Interviewer: The target is a DUF4288 domain-containing protein from Bacillus, possibly just one domain of it: MRRIYSAKLLFESILSPSNIPDKIFEERIVLVKAKNQRQVKEIVKQGFPEETYDNAEGGQTNIKLEPF

The starting design is an 83-residue minibinder: QRLRYQPVIEEIDPSEFDDGTELSFYLGGGDEPVRVPVVPLPADDDEPEIVVLASTEYIENPDGSIERVVFVLPYRRIRLRSA

Predicted starting complex, target first:
């Protein structure tokens, strides 16, 4: 039986090449239907794979979900 | 304090929800919660397993201070219980 969970997720964005020493983070609040908290972690990790995309600065941005 | 913290996972019991129920979440280390209204939607088995309700972006400066750059409020209502 699936239940409803809220989860606060933390993501970090890393620029390459980095032109400033700042760190960029994003918090997301999500709702997840899952059987238990362990499954929430699995579903979230699968649902938010690490991504890299070209940014407007001519470099790349890597975004990654921080581990639980 | 460090910007990084472990994700918080909490079970939500929708058995008490009605039209006008709000969920409250803290984002960005703020003292005021972000409130997300929840209303019944038409019954639909196609609801996704993950729904993003709100997000905010931070910048951590080299001296450790934190700036909050972007705040995205929830813009949709979702059904928290299948009919």
């Amino acid at each position: 039986m699936r239940r409803i969970y809220s989860a606060k997720l933390l993501f970090e964005s890393i620029l390459s090449p980095s032109n400033i020493p700042d760190k960029i983070f994003e918090e997301r609040i999500v709702l997840v239907k899952a059987k238990n908290q362990r499954q929430v972690k699995e579903i979230v990790k699968q649902g938010f794979p690490e991504e890299t995309y070209d940014n407007a600065e001519g470099g790349q941005t890597n975004i990654k979900l921080e581990p639980f | 304090q460090r910007l990084r913290y472990q994700p918080v996972i909490e079970e939500i019991d929708p058995s008490e929800f009605d039209d006008g129920t709000e969920l409250s979440f803290y984002l960005g280390g703020g003292d005021e919660p972000v409130r997300v209204p929840v209303v019944p939607l038409p019954a639909d088995d196609d609801e996704p397993e993950i729904v993003v309700l709100a997000s905010t972006e931070y910048i951590e400066n080299p001296d450790g201070s934190i700036e909050r750059v972007v705040f995205v409020l929830p813009y949709r209502r979702i059904r928290l219980r299948s009919a």

Where do they meet?

Designer: Binder residues 8 to 12 pair backbones with the target's strand from Ile4 to Lys8, and binder residues 49 to 60 run along its Lys23 to Lys33. Side chains also reach a target helix. Structures and outcomes alike are computed, so binding changes reflect predicted interface quality rather than measurement.

Interviewer: The mutations are all in the binder. What about Ile9 to Leu, Glu57 to Tyr and Leu80 to Ala?

Designer: Ile9 rests against target Tyr5, Gln37, Val40, Lys41 and Phe68, Glu57 meets Ile24, and Leu80 grazes Ile4. The variant is predicted to be tolerated, without gain, so the starting design remains the parent. Leu9 loses Lys41 and Phe68 while Tyr57 hydrogen-bonds to target Glu26, perhaps an even trade.

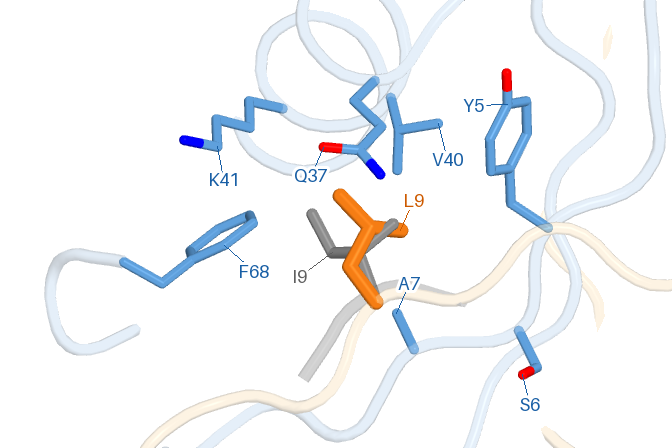
Ile9 to Leu near Tyr5, Gln37 and Val40, with the old side chain gray, the new orange and target residues blue. Dashes in these pictures mark polar contacts in a single prediction; the text counts only contacts that most of the models share.

Interviewer: Glu10 to Leu, Phe25 to Tyr and Ser55 to Gly?

Designer: Glu10 pairs backbones with target Ser6, Phe25 touches Ile29, and Ser55 hydrogen-bonds to Glu26. This ranks worse, with no reliable placement. Glycine removes the hydroxyl and may loosen the strand.

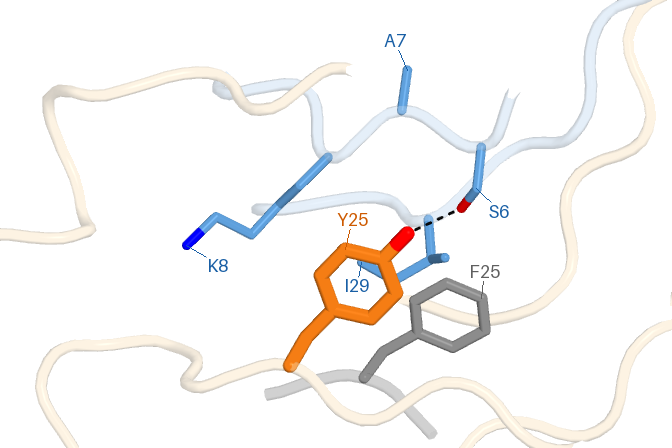
Phe25 to Tyr near target Lys8 and Ile29.

Interviewer: Ile12 to Asp, Glu57 to Ile and Tyr58 to Gln?

Designer: Ile12 contacts target Ile4 and Ser6, Glu57 meets Ile24, and Tyr58 lies against Phe25 and Glu27. The variant underperforms badly in silico, its position uncertain. Polar replacements at 12 and 58 probably sacrifice hydrophobic packing.

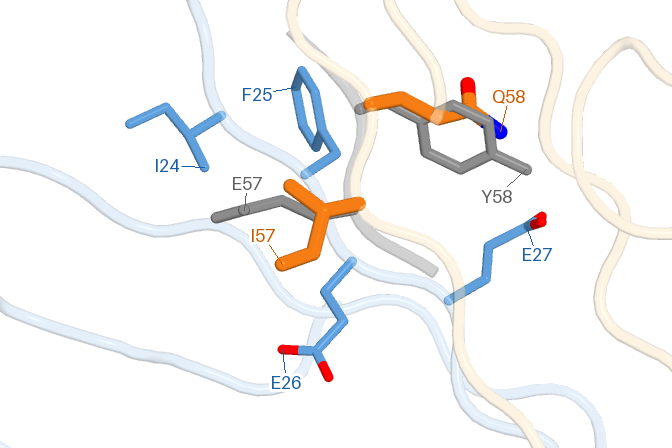
Tyr58 to Gln and Glu57 to Ile beside target Ile24 to Glu27.

Interviewer: Gly28, Tyr58 and Asn61, each to Lys?

Designer: Gly28's backbone bonds to target Glu27, Tyr58 covers Phe25, and Asn61 brushes Asp22. The set is predicted to be damaging, and no clear complex emerges. Nearby acids seem insufficient to compensate for losing the ring or glycine's flexibility.

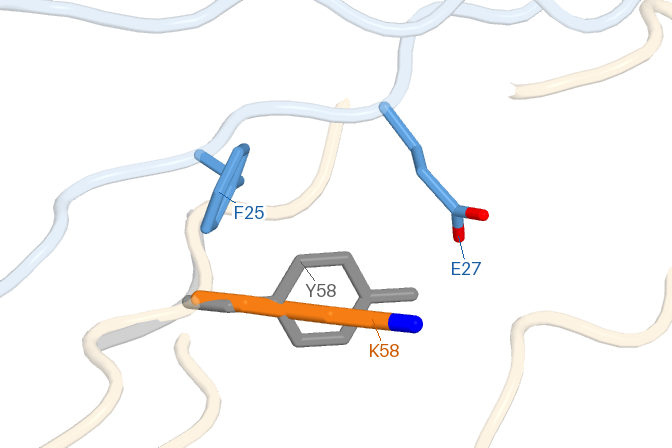
Tyr58 to Lys beside target Phe25 and Glu27.

Interviewer: Ile50 to Glu with Val51 to Leu?

Designer: Ile50 sits among target Val30, Ile43 and Phe48, and Val51 pairs with Leu31. The pair ranks far worse and docks unconvincingly. Burying a charge in that oily patch is the likely cost.

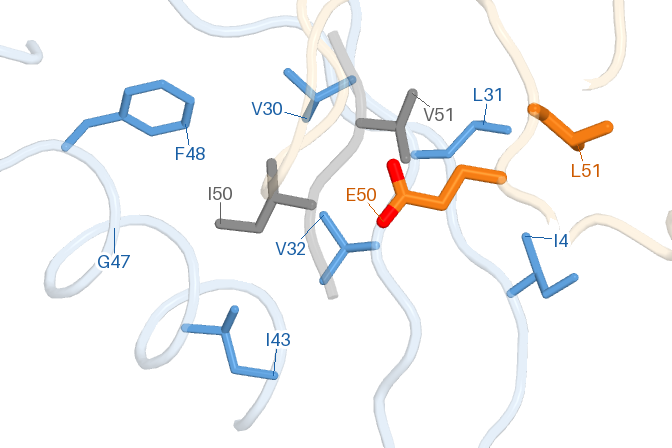
Ile50 to Glu and Val51 to Leu, overlaid on the earlier pose near target Val30, Leu31 and Phe48.

Interviewer: Ile9 to Arg and Thr56 to Gln?

Designer: Ile9 leans on the target helix, while Thr56 both pairs with and touches target Glu27. These are predicted to be tolerated, leaving the parent in place. Arg9 retains only Gln37, and Gln56 only the backbone bond, so those side-chain contacts appear dispensable.

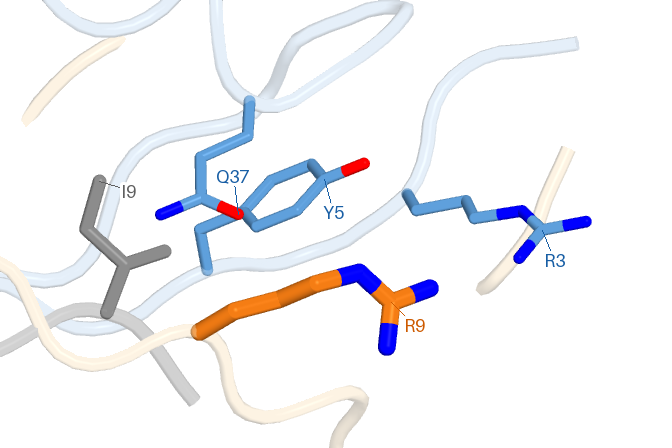
Ile9 to Arg near target Tyr5 and Gln37, with the old binder overlaid on the new pose.

Interviewer: Glu11 to Asp and Tyr58 to Leu?

Designer: Glu11 forms a salt bridge with target Arg3, and Tyr58 covers Phe25. The variant underperforms in silico, with no dependable pose. Aspartate may fall short of Arg3, and leucine lacks a flat aromatic face.

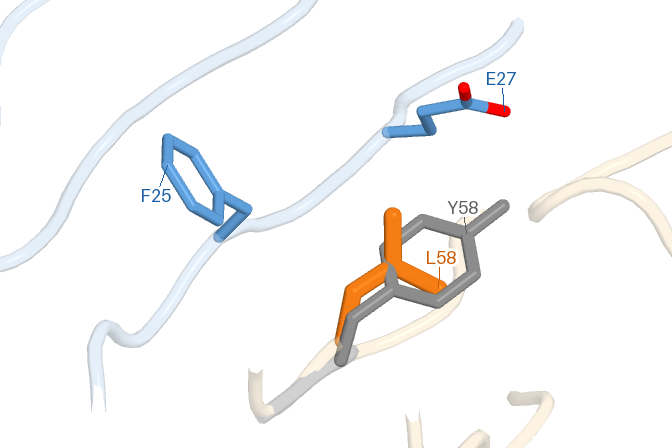
Tyr58 to Leu beside target Phe25 and Glu27.

Interviewer: Phe25 to Leu, Val52 to Ile and Pro62 to Phe?

Designer: They touch target Ile29, Val30 and Pro21, respectively. Together they rank worse, and the arrangement is uncertain. All stay hydrophobic, so shape may be the problem.

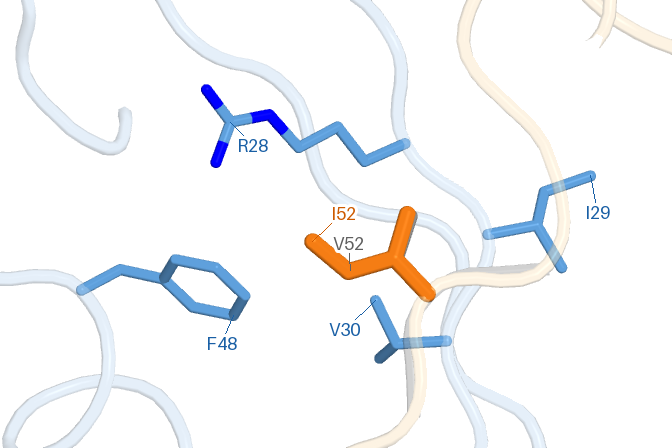
Val52 to Ile near target Val30 and Phe48.

Interviewer: Glu11 to Ser, Tyr58 to Asn and Ile78 to Tyr?

Designer: Glu11 meets target Arg3, Tyr58 meets Phe25, and Ile78 meets Leu31. This is predicted to be very damaging, with no credible docking. Losing both a charge pair and the ring at 58 could explain it.

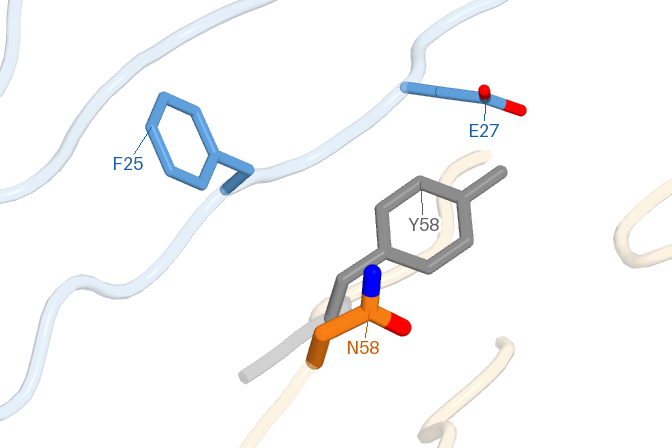
Tyr58 to Asn beside target Phe25 and Glu27.

Interviewer: Arg4 to Tyr with Phe25 to Leu?

Designer: Arg4 rests on target Leu10, and Phe25 on Ile29. The variant ranks worse. Leu25 keeps its contact, but Tyr4 hardly reaches Leu10, and binder Arg76 approaches target Arg28, possibly adding repulsion.

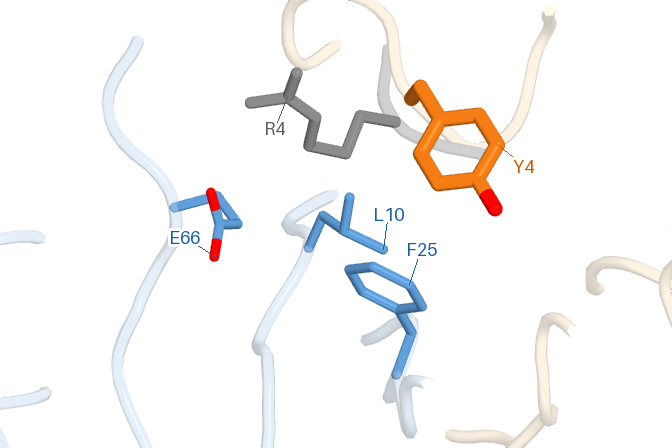
Arg4 to Tyr near target Leu10 and Phe25.

Interviewer: Ala54 to Val and Leu80 to Gln?

Designer: Ala54 pairs backbones with target Ile29, and Leu80 skims Ile4. The combination underperforms in silico, without a trustworthy pose. Valine might crowd the paired strands.

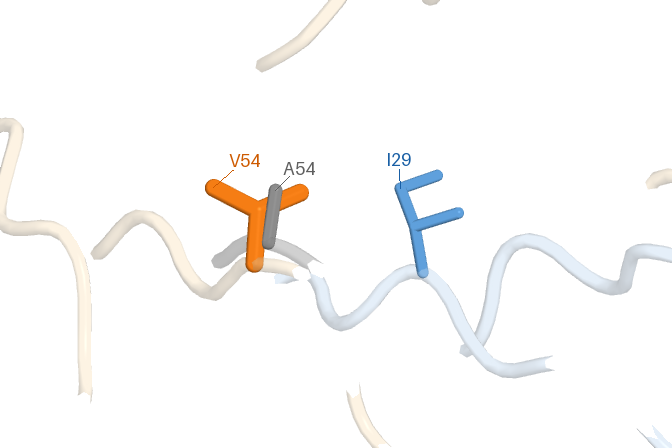
Ala54 to Val beside target Ile29.

Interviewer: Ser55 to Thr and Glu57 to Leu?

Designer: Ser55 touches target Glu26 and Arg28, hydrogen-bonding to the former, and Glu57 meets Ile24. This ranks worse. The packing survives but that hydrogen bond goes, as do binder Glu49's links to target Arg2 and Lys33. Those polar losses may be responsible.

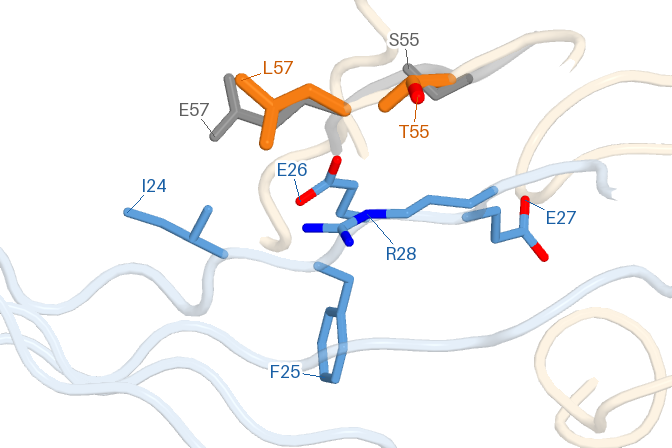
Ser55 to Thr and Glu57 to Leu along target Ile24 to Arg28.

Interviewer: Val8 to Pro, Ala54 to Pro and Tyr58 to Asp?

Designer: Their backbones bond to target Lys8, Ile29 and Phe25, respectively. The variant ranks far worse and finds no convincing position. Proline lacks an amide hydrogen, so it probably disrupts both strand pairings.

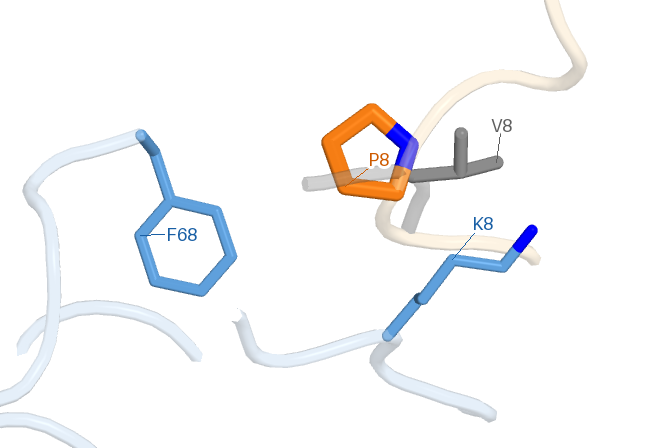
Val8 to Pro near target Lys8 and Phe68.

Interviewer: Ile9 to Arg, Val51 to Met and Ala54 to Arg?

Designer: Ile9 contacts the target helix, while Val51 and Ala54 pair with target Leu31 and Ile29. The set is predicted to be severely damaging, leaving the pose unresolved. Arg9 is tolerated in another variant, so suspicion falls on the longer side chains at 51 and 54.

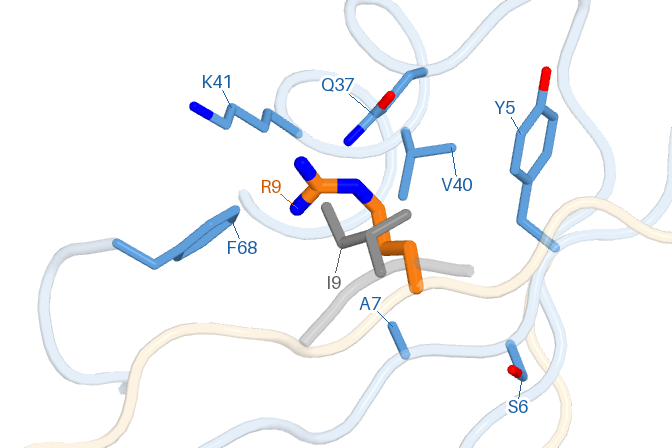
Ile9 to Arg near target Tyr5, Gln37 and Val40.

Interviewer: Val8 to Ser, Thr56 to Val and Asn61 to Arg?

Designer: Val8 and Thr56 pair with target Lys8 and Glu27, and Asn61 brushes Asp22. This outperforms the parent in silico and replaces it. Both backbone pairings persist, and Arg61 forms a salt bridge with Asp22. That plausibly helps, as may valine's preference for strands, but no mutation is isolated.

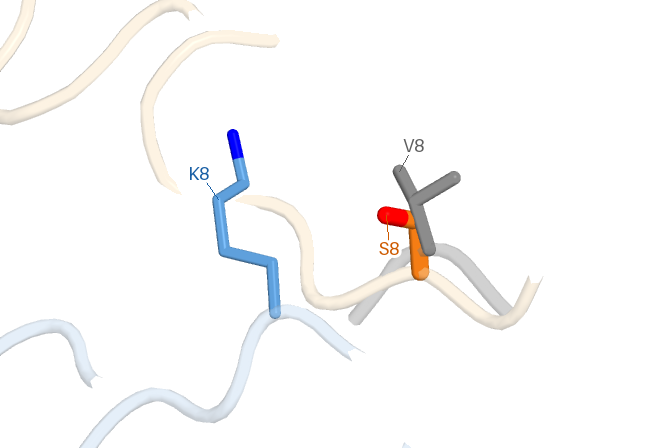
Val8 to Ser beside target Lys8.

Interviewer: On that parent, Tyr26 to Asp and Glu60 to Val?

Designer: Tyr26's backbone bonds to target Lys8, while Glu60 pairs with Lys23 and touches Phe25. The variant ranks worse. All these contacts remain, so they don't explain the drop.

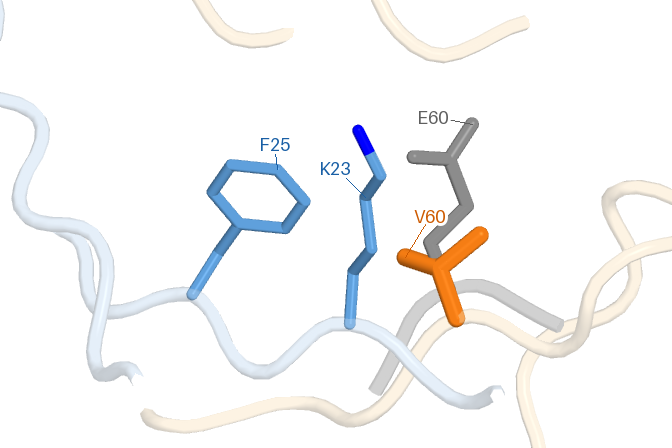
Glu60 to Val near target Lys23 and Phe25.

Interviewer: Tyr58 to Arg, Arg76 to Lys and Leu80 to Asp?

Designer: Tyr58 covers target Phe25 and Glu27, Arg76 sits near Arg28, and Leu80 now rests on Ile43 and Gln46. These are predicted to be damaging. Arg58 keeps only its backbone pairing, and the others make no lasting contact. Lost packing probably outweighs any relief from repulsion.

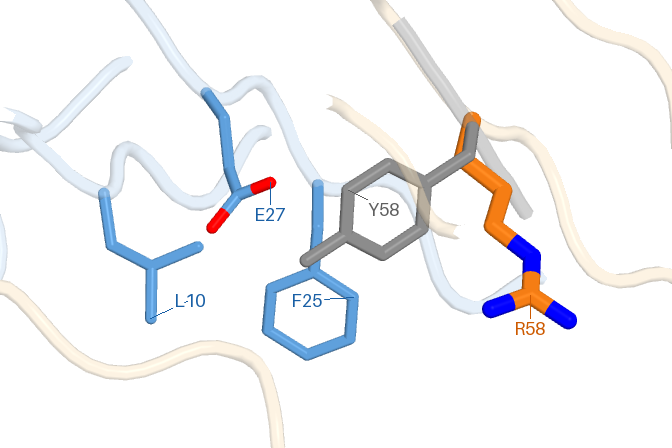
Tyr58 to Arg near target Phe25 and Glu27.

Interviewer: Arg61 to Asn and Pro62 to Ala?

Designer: Arg61 bridges to target Asp22, and Pro62 lies against Pro21. The pair underperforms in silico. Ala62 keeps Pro21 and gains a backbone bond to Asp22, but the salt bridge disappears. That supports a role for Arg61, though losing proline's rigidity could also matter.

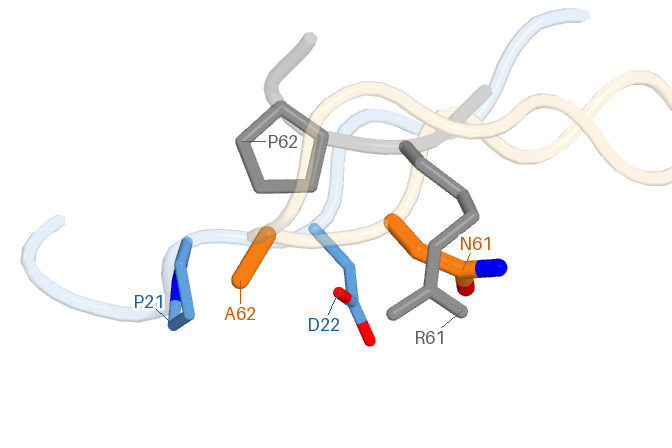
Arg61 to Asn and Pro62 to Ala near target Pro21 and Asp22, with the old binder overlaid on the new pose.

Interviewer: Tyr5 to Phe and Glu47 to Ile?

Designer: In the parent, Tyr5 touches target Phe25, and Glu47 grazes Arg2. The variant is predicted to be advantageous and becomes the parent. Phe5 reaches target Leu10 and Glu27 as well as Phe25, while Ile47 has no stable partner. Dropping the hydroxyl may suit that largely nonpolar patch, though either mutation could contribute.

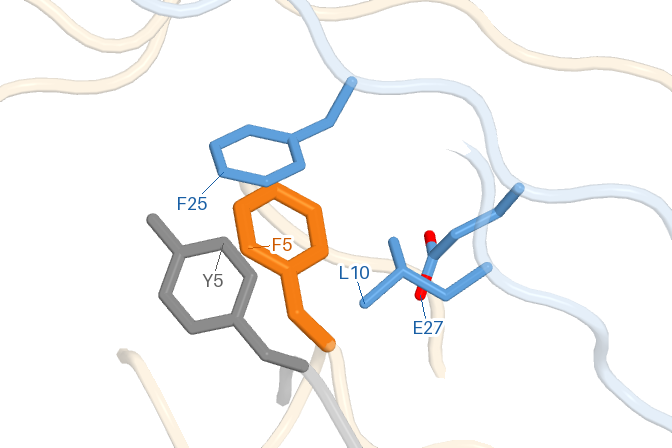
Tyr5 to Phe among target Leu10, Phe25 and Glu27.

Interviewer: Which design is best overall?

Designer: That last variant, which carries Tyr5 to Phe, Val8 to Ser, Glu47 to Ile, Thr56 to Val and Asn61 to Arg. It ranks far better than the start, with a confidently predicted interface: QRLRFQPSIEEIDPSEFDDGTELSFYLGGGDEPVRVPVVPLPADDDIPEIVVLASVEYIERPDGSIERVVFVLPYRRIRLRSA

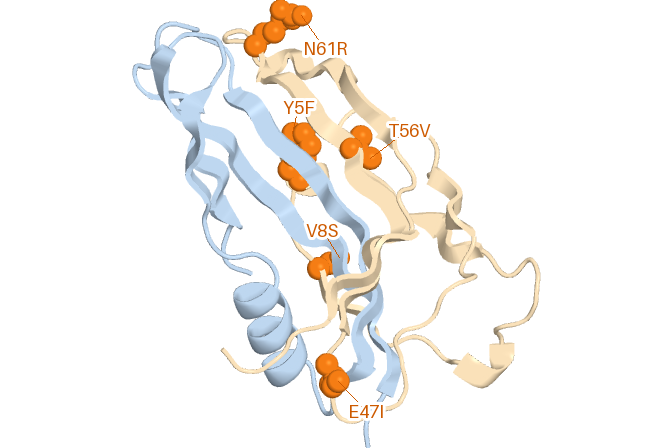
The final complex, with the target pale blue, the binder pale orange and changed side chains as orange spheres.

Interviewer: What does this target want from a binder?

Designer: The predictions favor backbone pairing along both target strands, through binder positions 8 to 12 and 51 to 60. They favor hydrophobic residues at 12, against target Ile4, and at 50, against Val30, Ile43 and Phe48. Target Phe25 appears to suit Phe5 and Tyr58, and every variant replacing Tyr58 ranks lower, though always alongside other mutations. The preferred polar pairs are binder Glu11 with target Arg3, Ser55 with Glu26, and Arg61 with Asp22. Positions 9 and 56 look more forgiving. The predictions argue against proline within the paired strands, charge at 50 and anything bulkier than alanine at 54.